# Mutating a nanobody against a GCN5 family acetyltransferase

Target, a GCN5 family acetyltransferase from Alteromonadales: MTKFYSKSFNELSALELYNLMKLRVDVFVVEQNCPYEELDGLDTAQQTQHILGYDNNELVAYARCLAPNTSYENSAAIGRVLVKQSHRGKGLAQAVVSLAKDICVSHWPDNGIEISAQCYLTDFYEAQGFKIVGEQYLEDGIPHIHMIAV

Starting nanobody, numbered sequentially along the chain: QVQLVESGGGSVQAGGSLRLSCAASGNISRLIWMGWFRQGPGKEREGVASIKWGGGKAYYTDSVKGRFTISQDNAKNTIYLQMNSLKPEDTAMYFCAGIEPLGGPEDIDGVKWYWGRGTQVTVSS

Modelled complex:
């Protein structure tokens, strides 16, 4: 059974930090075959929340919550959402996003939550209560659209 | 896996035209978008144009709007970049790229990128 935790940077042990960064690199850089700067300097911010999903002490799901006015004016952000390849297709993506939304509401109750979603994922995020805002745009050559939850 | 093979690069005078092609082969049924990127001398790689795989809406970076056209021949599994009114600043290595979802329809881990080797476009004044 997968258990989820929310931790600030200072609550992460050195081993937890290593494991989550390795998982992010393994998925977003290695598996996705797209070299870019995965560590963007926002992971160590005091208000940043790291959402960790464990199955029997193995980290298998992750999301990052950023405070308002970090990525978006007056909105918190959710990003870096992933599920380890061995655990995909089991609803863990929905579970980690649901908790990330709850954490954002708990920490920043007066602010909305915004994401920049690749356009092929809009149905998934709409099912999680996000609504499309504005027009599609290119980000890194891929069509994206802003979505917000209140 | 997906293989991408570009062709059509070369040298041309300013004001000229070139047409780039990118043929996709392999397990292409999961592709959702394809596009063109470029990297000029001393510059970072930038997206140029993209199109939904299987036909659909095209998107362009501002510097090429009205001059470049991305298109697709579904029967040949090929995308094209028609480049008109070329300028010296269009000189770059041009890369074809394609993306597919990493998981099934309920997964959100993003996409896997496939890259061609690139084809050089040189525009002289």
């Amino acid at each position: 059974m997968t258990k989820f935790y929310s931790k600030s940077f200072n609550e992460l042990s050195a081993l937890e930090l290593y494991n989550l960064m390795k998982l992010r690199v393994d998925v977003f850089v290695v598996e996705q075959n797209c070299p870019y700067e995965e560590l963007d300097g926002l992971d160590t911010a005091q208000q940043t929340q790291h959402i960790l999903g464990y199955d029997n002490n193995e980290l298998v799901a992750y999301a990052r919550c950023l405070a308002p006015n970090t990525s978006y004016e007056n909105s918190a952000a959710i990003g870096r959402v992933l599920v380890k390849q061995s655990h995909r297709g089991k609803g863990l993506a929905q579970a980690v996003v649901s908790l990330a939304k709850d954490i954002c509401v708990s920490h920043w109750p007066d602010n909305g939550i915004e994401i920049s979603a690749q356009c092929y994922l809009t149905d998934f995020y709409e099912a999680q209560g996000f609504k499309i805002v504005g027009e599609q745009y290119l980000e890194d050559g891929i069509p994206h659209i802003h979505m917000i939850a209140v | 896996q997906v293989q991408l093979v570009e062709s059509g690069g070369g040298s041309v005078q300013a004001g000229g035209s070139l047409r780039l092609s990118c043929a996709a082969s392999g397990n292409i049924s999961r592709l959702i978008w394809m596009g063109w990127f470029r990297q000029g001398p001393g510059k970072e790689r930038e997206g140029v144009a993209s199109i939904k795989w299987g036909g659909g809406k095209a998107y362009y970076t501002d510097s090429v709007k009205g001059r470049f056209t991305i298109s697709q021949d579904n029967a040949k599994n090929t995308i094209y970049l028609q480049m008109n009114s070329l300028k010296p600043e269009d000189t770059a290595m041009y890369f074809c790229a394609g993306i597919e979802p990493l998981g099934g329809p309920e997964d959100i881990d993003g996409v896997k990128w496939y890259w061609g080797r690139g084809t050089q476009v040189t525009v002289s004044s």

All structures and effects on binding here are computed estimates that no experiment has tested.

1. Does Y59R + I108M do anything to binding? Yes, it is predicted to weaken it. In the starting design, our current lead, CDR2's Y59 hydrogen-bonds to target Q136 and rests against L138 and P143, while CDR3's I108 nestles among target V81, A93, L121 and F124. The mutant yields no reliable complex, and either mutation could be responsible.

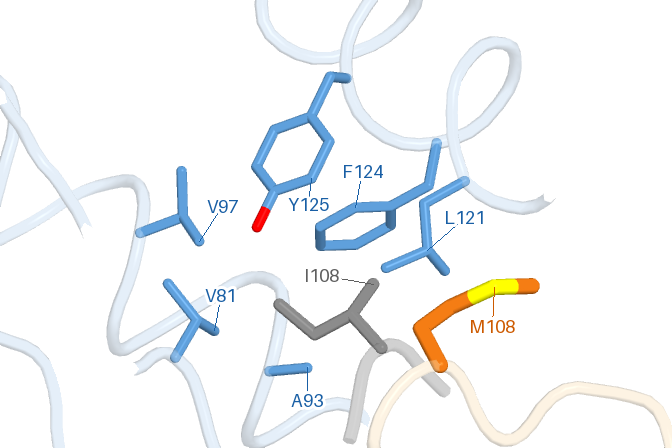
I108M among target V81, A93, L121 and F124, with the old side chain gray, the new one orange and target residues blue. Here and below, any dashes link polar atoms that lie close in one sampled model; a bond that most other predictions lack is treated as absent in the text.

2. Would the nanobody bind better or worse after I32V + I108L? Worse, by prediction. Valine shortens the CDR1 side chain that touches target Y120, and leucine moves the branch point at 108. Both keep the hydrophobic character, yet no dependable pose emerges, so shape may matter at one or both sites.

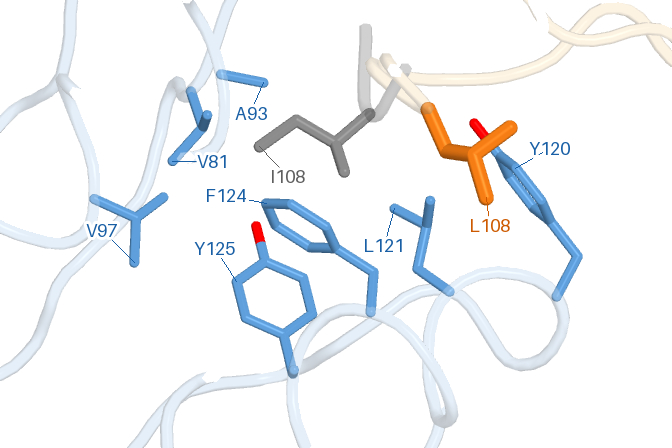
I108L near target V81, A93, L121 and F124.

3. Does W33V improve binding, or is it a liability? It is a predicted liability. W33 in CDR1 lies against target P143, and aromatic faces pair well with proline rings. Valine offers much less surface, which may be why this mutant cannot be placed with confidence.

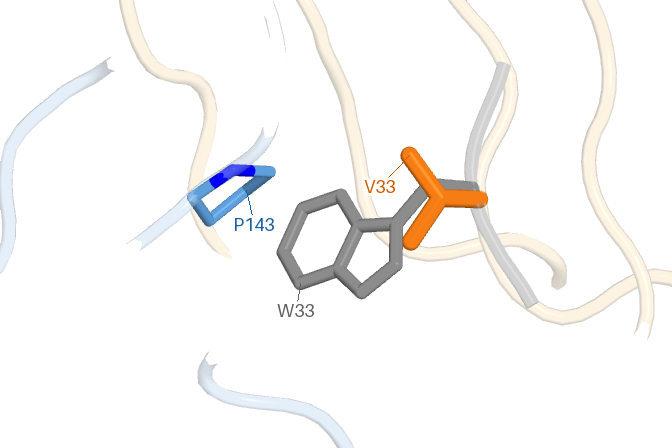
W33V beside target P143.

4. Before W33F + D109S goes on the order sheet, does it hurt binding? No, it is modeled as essentially neutral. F33 still covers target P143. In CDR3, S109 keeps the hydrogen bonds to target Q32 and the V83 backbone but gives up aspartate's packing and its salt bridge with target R88. That charge pair seems dispensable, unless F33 compensates.

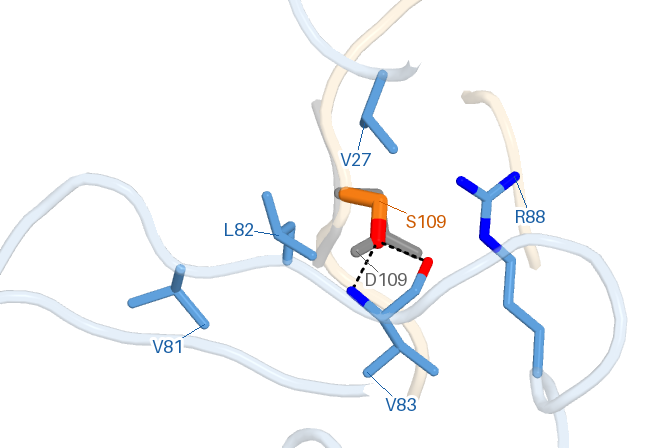
D109S near target V81, L82, V83 and R88.

5. Does Y59K make this a better or a worse binder? A worse one, in the model, with no trustworthy pose. Tyrosine's contacts with target Q136, L138 and P143 are largely a matter of packing, and a flexible, charged lysine probably suits that mostly nonpolar patch poorly.

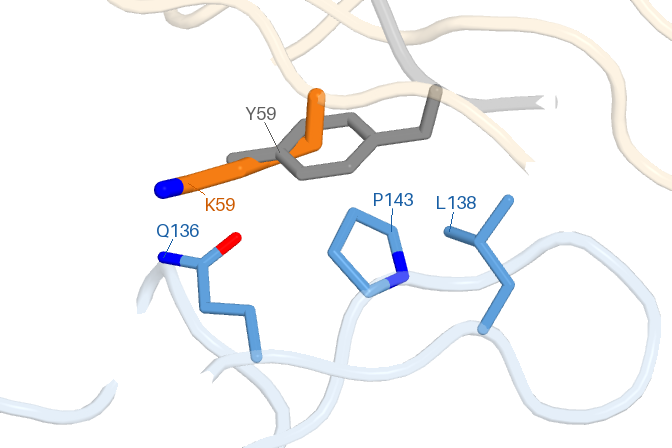
Y59K near target Q136, L138 and P143.

6. Does I99W affect binding at all? Not really; the prediction is neutral. This CDR3 residue keeps touching target I142 and now reaches G141. Binder S50 gains contact with target P143, while binder D109 loses its backbone hydrogen bond to target Q32. There seems to be room for bulk but no net reward, and the starting design remains the current lead.

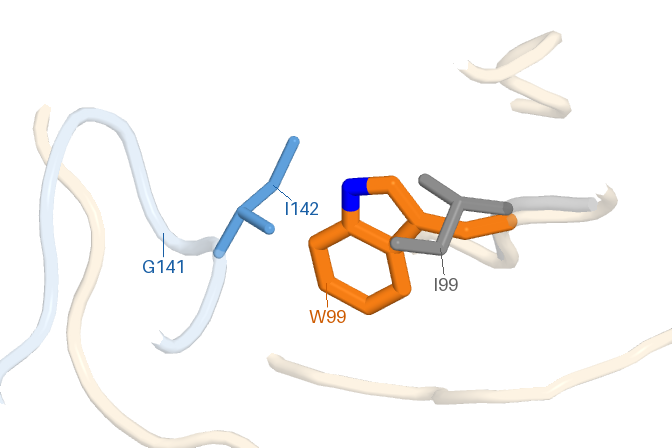
I99W beside target G141 and I142.

7. Would binding be better or worse with L102F + D109R? Worse, as computed. CDR3's L102 sits against target E31 and Q32, and D109 pairs with target R88. Arginine could turn that attraction into repulsion, or phenylalanine could crowd its neighbors. Without a credible complex or separate mutants, we cannot tell.

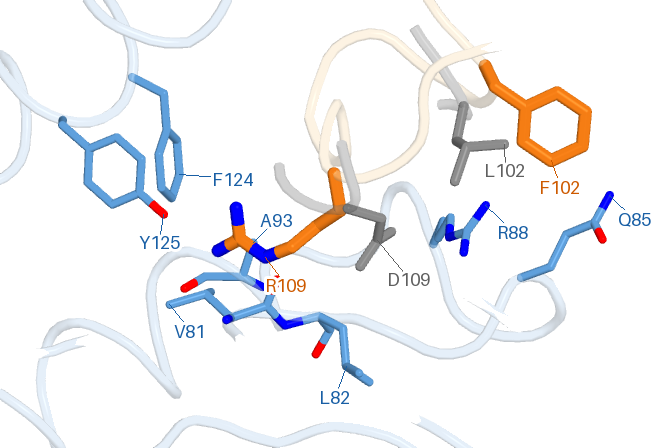
D109R + L102F, with target V81, L82, Q85 and R88 among the residues drawn.

8. Is W33Y an improvement or a liability? A predicted improvement, and it becomes the current lead. Tyrosine keeps a ring against target P143. Elsewhere, binder K57 gains a hydrogen bond to target Q136, and binder V111 replaces I99 against target I142. The benefit may come from the smaller ring letting nearby residues settle differently.

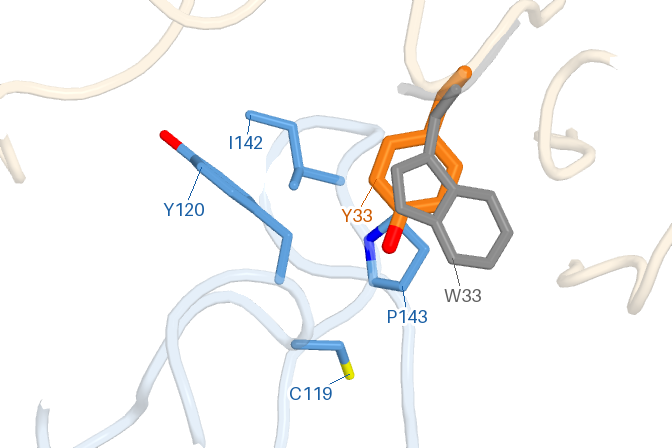
W33Y near target Y120, I142 and P143.

9. Does adding I32Y hurt binding? Yes, binding is expected to suffer. Y32 touches target Y120 just as isoleucine did, so the ring finds no new partner, and binder L102 loses contact with target Q32. The extra bulk may disturb the neighboring loop, though the contacts say little more.

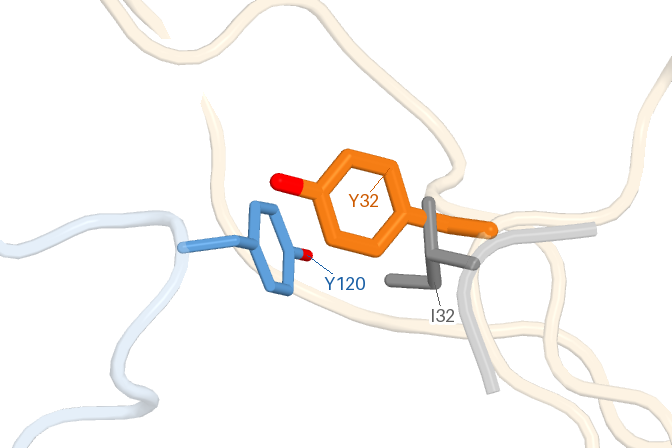
I32Y beside target Y120.

10. Is the binder better or worse with Y33V + Y59L? Neither; it is predicted to stay comparable. V33 still reaches target P143, and L59 packs along target Q136, Y137, L138 and P143. Hydrogen bonds from binder S50, K57 and residue 59 disappear, but binder I99 regains target I142. Since valine alone fared worse in mutant 3, leucine's broad packing may be compensating. The current lead keeps both tyrosines.

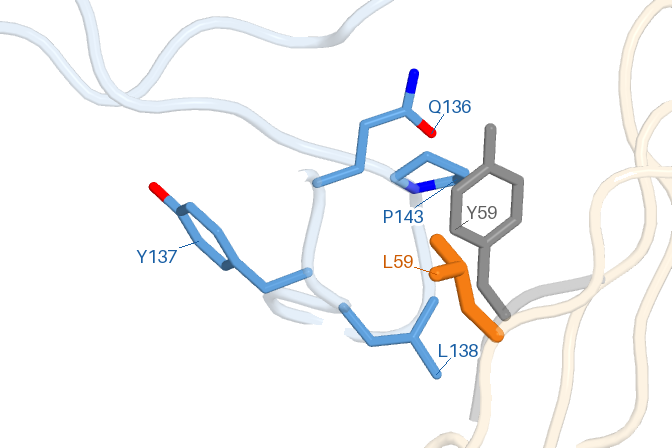
Y59L along target Q136, Y137, L138 and P143.

11. Does S50K + I99N do anything to binding? Yes, it is predicted to weaken it greatly, leaving no reliable pose. CDR2's small S50 hydrogen-bonds to the backbone of target G141, while I99 only grazes target G141 and I142. Lysine may not fit there, or asparagine may be too polar; the pair cannot be disentangled.

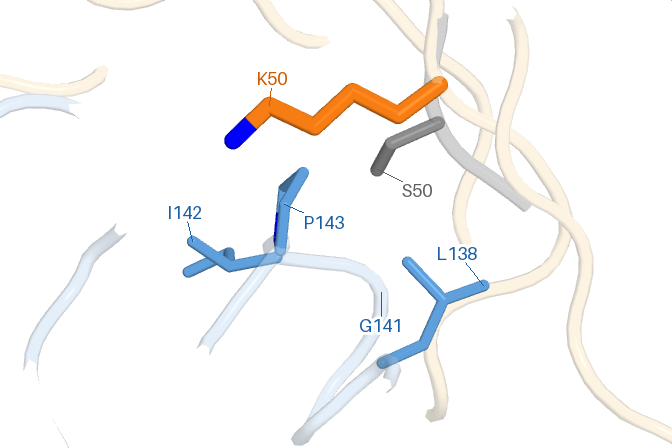
S50K near target L138, G141, I142 and P143.

12. Would the nanobody bind better or worse after W113Y? Far better, by prediction, so this becomes the current lead. In CDR3, Y113 keeps tryptophan's backbone hydrogen bonds with target Q32 and N33 and its packing on Q32, C34 and I142. It sheds packing on N33 but adds a hydrogen bond to the target's D140 backbone. Binder I99 and V111 gain contacts, while binder Y59 and L102 lose some. The new bond plausibly drives the gain by tying one residue to two target loops.

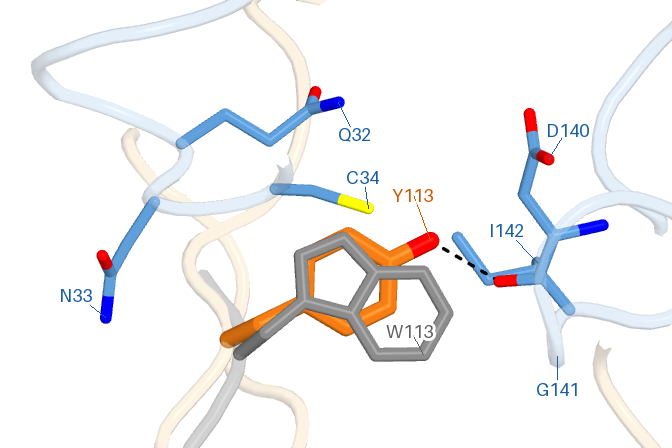
W113Y among target Q32, N33, C34, D140 and I142.

13. Does Y33T help, or is it a liability? It is a large predicted liability. Threonine scarcely reaches target G141 and P143, and binder K57 loses its hydrogen bond to target Q136. A short, polar side chain probably leaves the proline poorly covered, and here there is no leucine at 59 to compensate.

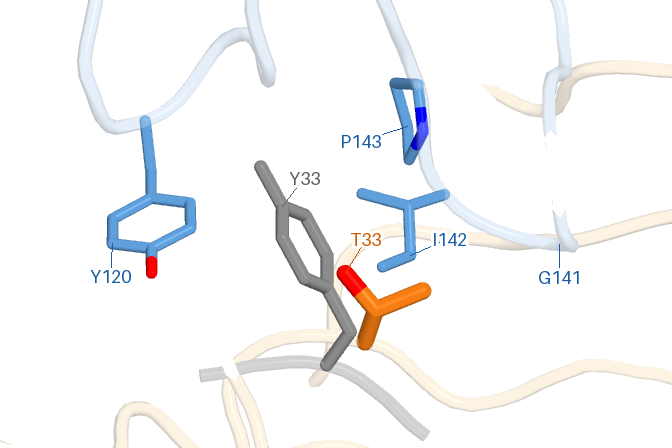
Y33T near target G141, I142 and P143.

14. Would E106D + I108V hurt binding? No, it is predicted to help, and the pair joins the current lead. Both CDR3 side chains lose a carbon. D106 skims target A93 and F124, much as glutamate skimmed F124. V108 trades isoleucine's packing on target L121 for light contact with V81, L82, A93 and L121, and binder D109 gains packing on target V81. The loop may seat more easily, but these faint contacts do not explain the gain or credit either mutation.

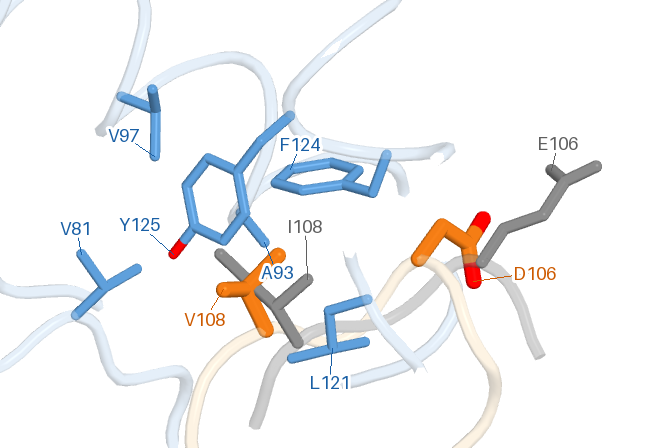
I108V + E106D near target V81, A93, L121 and F124.

15. Does D109P make a better or a worse binder? Neither; the modeled binding is comparable. By now D109 touches target V81 and hydrogen-bonds to target Y125. Proline gives up both and leans on target L82, again suggesting that this position needs no negative charge. The current lead stays.

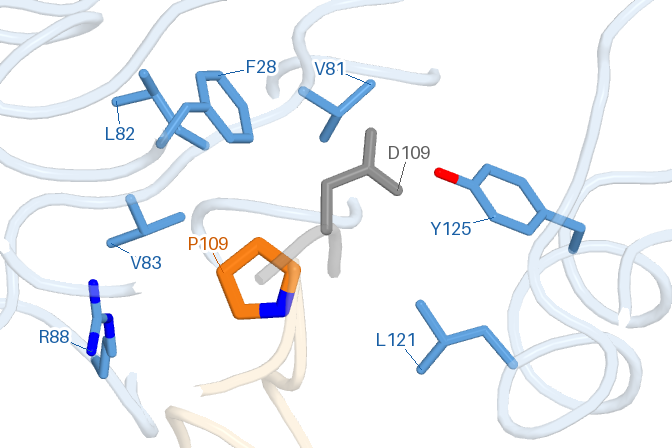
D109P near target V81, L82 and Y125.

The best design is mutant 14, carrying W33Y + E106D + I108V + W113Y. It has a confidently modeled interface and is predicted to bind far better than the start.

Its sequence: QVQLVESGGGSVQAGGSLRLSCAASGNISRLIYMGWFRQGPGKEREGVASIKWGGGKAYYTDSVKGRFTISQDNAKNTIYLQMNSLKPEDTAMYFCAGIEPLGGPDDVDGVKYYWGRGTQVTVSS

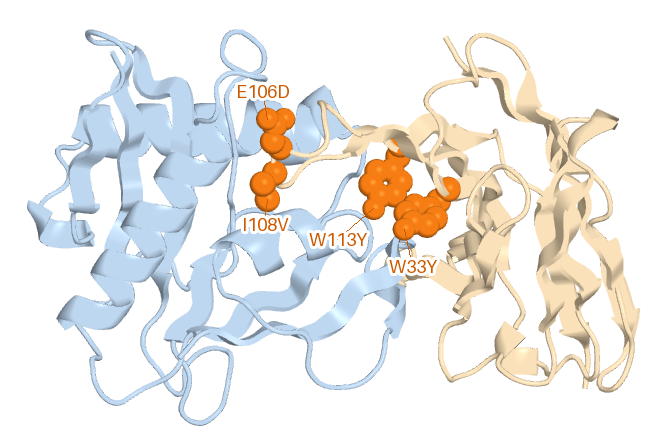
The final complex, with the target pale blue, the binder pale orange and side chains that differ from the start as orange spheres.

What does this target want from a binder? The predictions favor coverage of its D140–P143 stretch together with a hold on Q32–C34. Tyrosine at binder 113 bridges the two, and tyrosine at 33 covers target P143. In support, binder F37, S50, I99 and V111 contact target D140–I142, K57 and W115 hydrogen-bond to target Q136 and N33, and I32 and P101 meet target Y120. The models also favor an uncharged packing residue at 59 and, as a pair, the shorter D106 and V108. Positions 99 and 109 allow some variety, accepting tryptophan and proline respectively.

The predictions argue against lysine at 59, tyrosine at 32 and small residues at 33, although valine there is tolerated alongside L59. Arginine at 59 or 109, lysine at 50, asparagine at 99, valine at 32, phenylalanine at 102, and leucine or methionine at 108 all deserve caution, but each fared poorly only as half of a pair.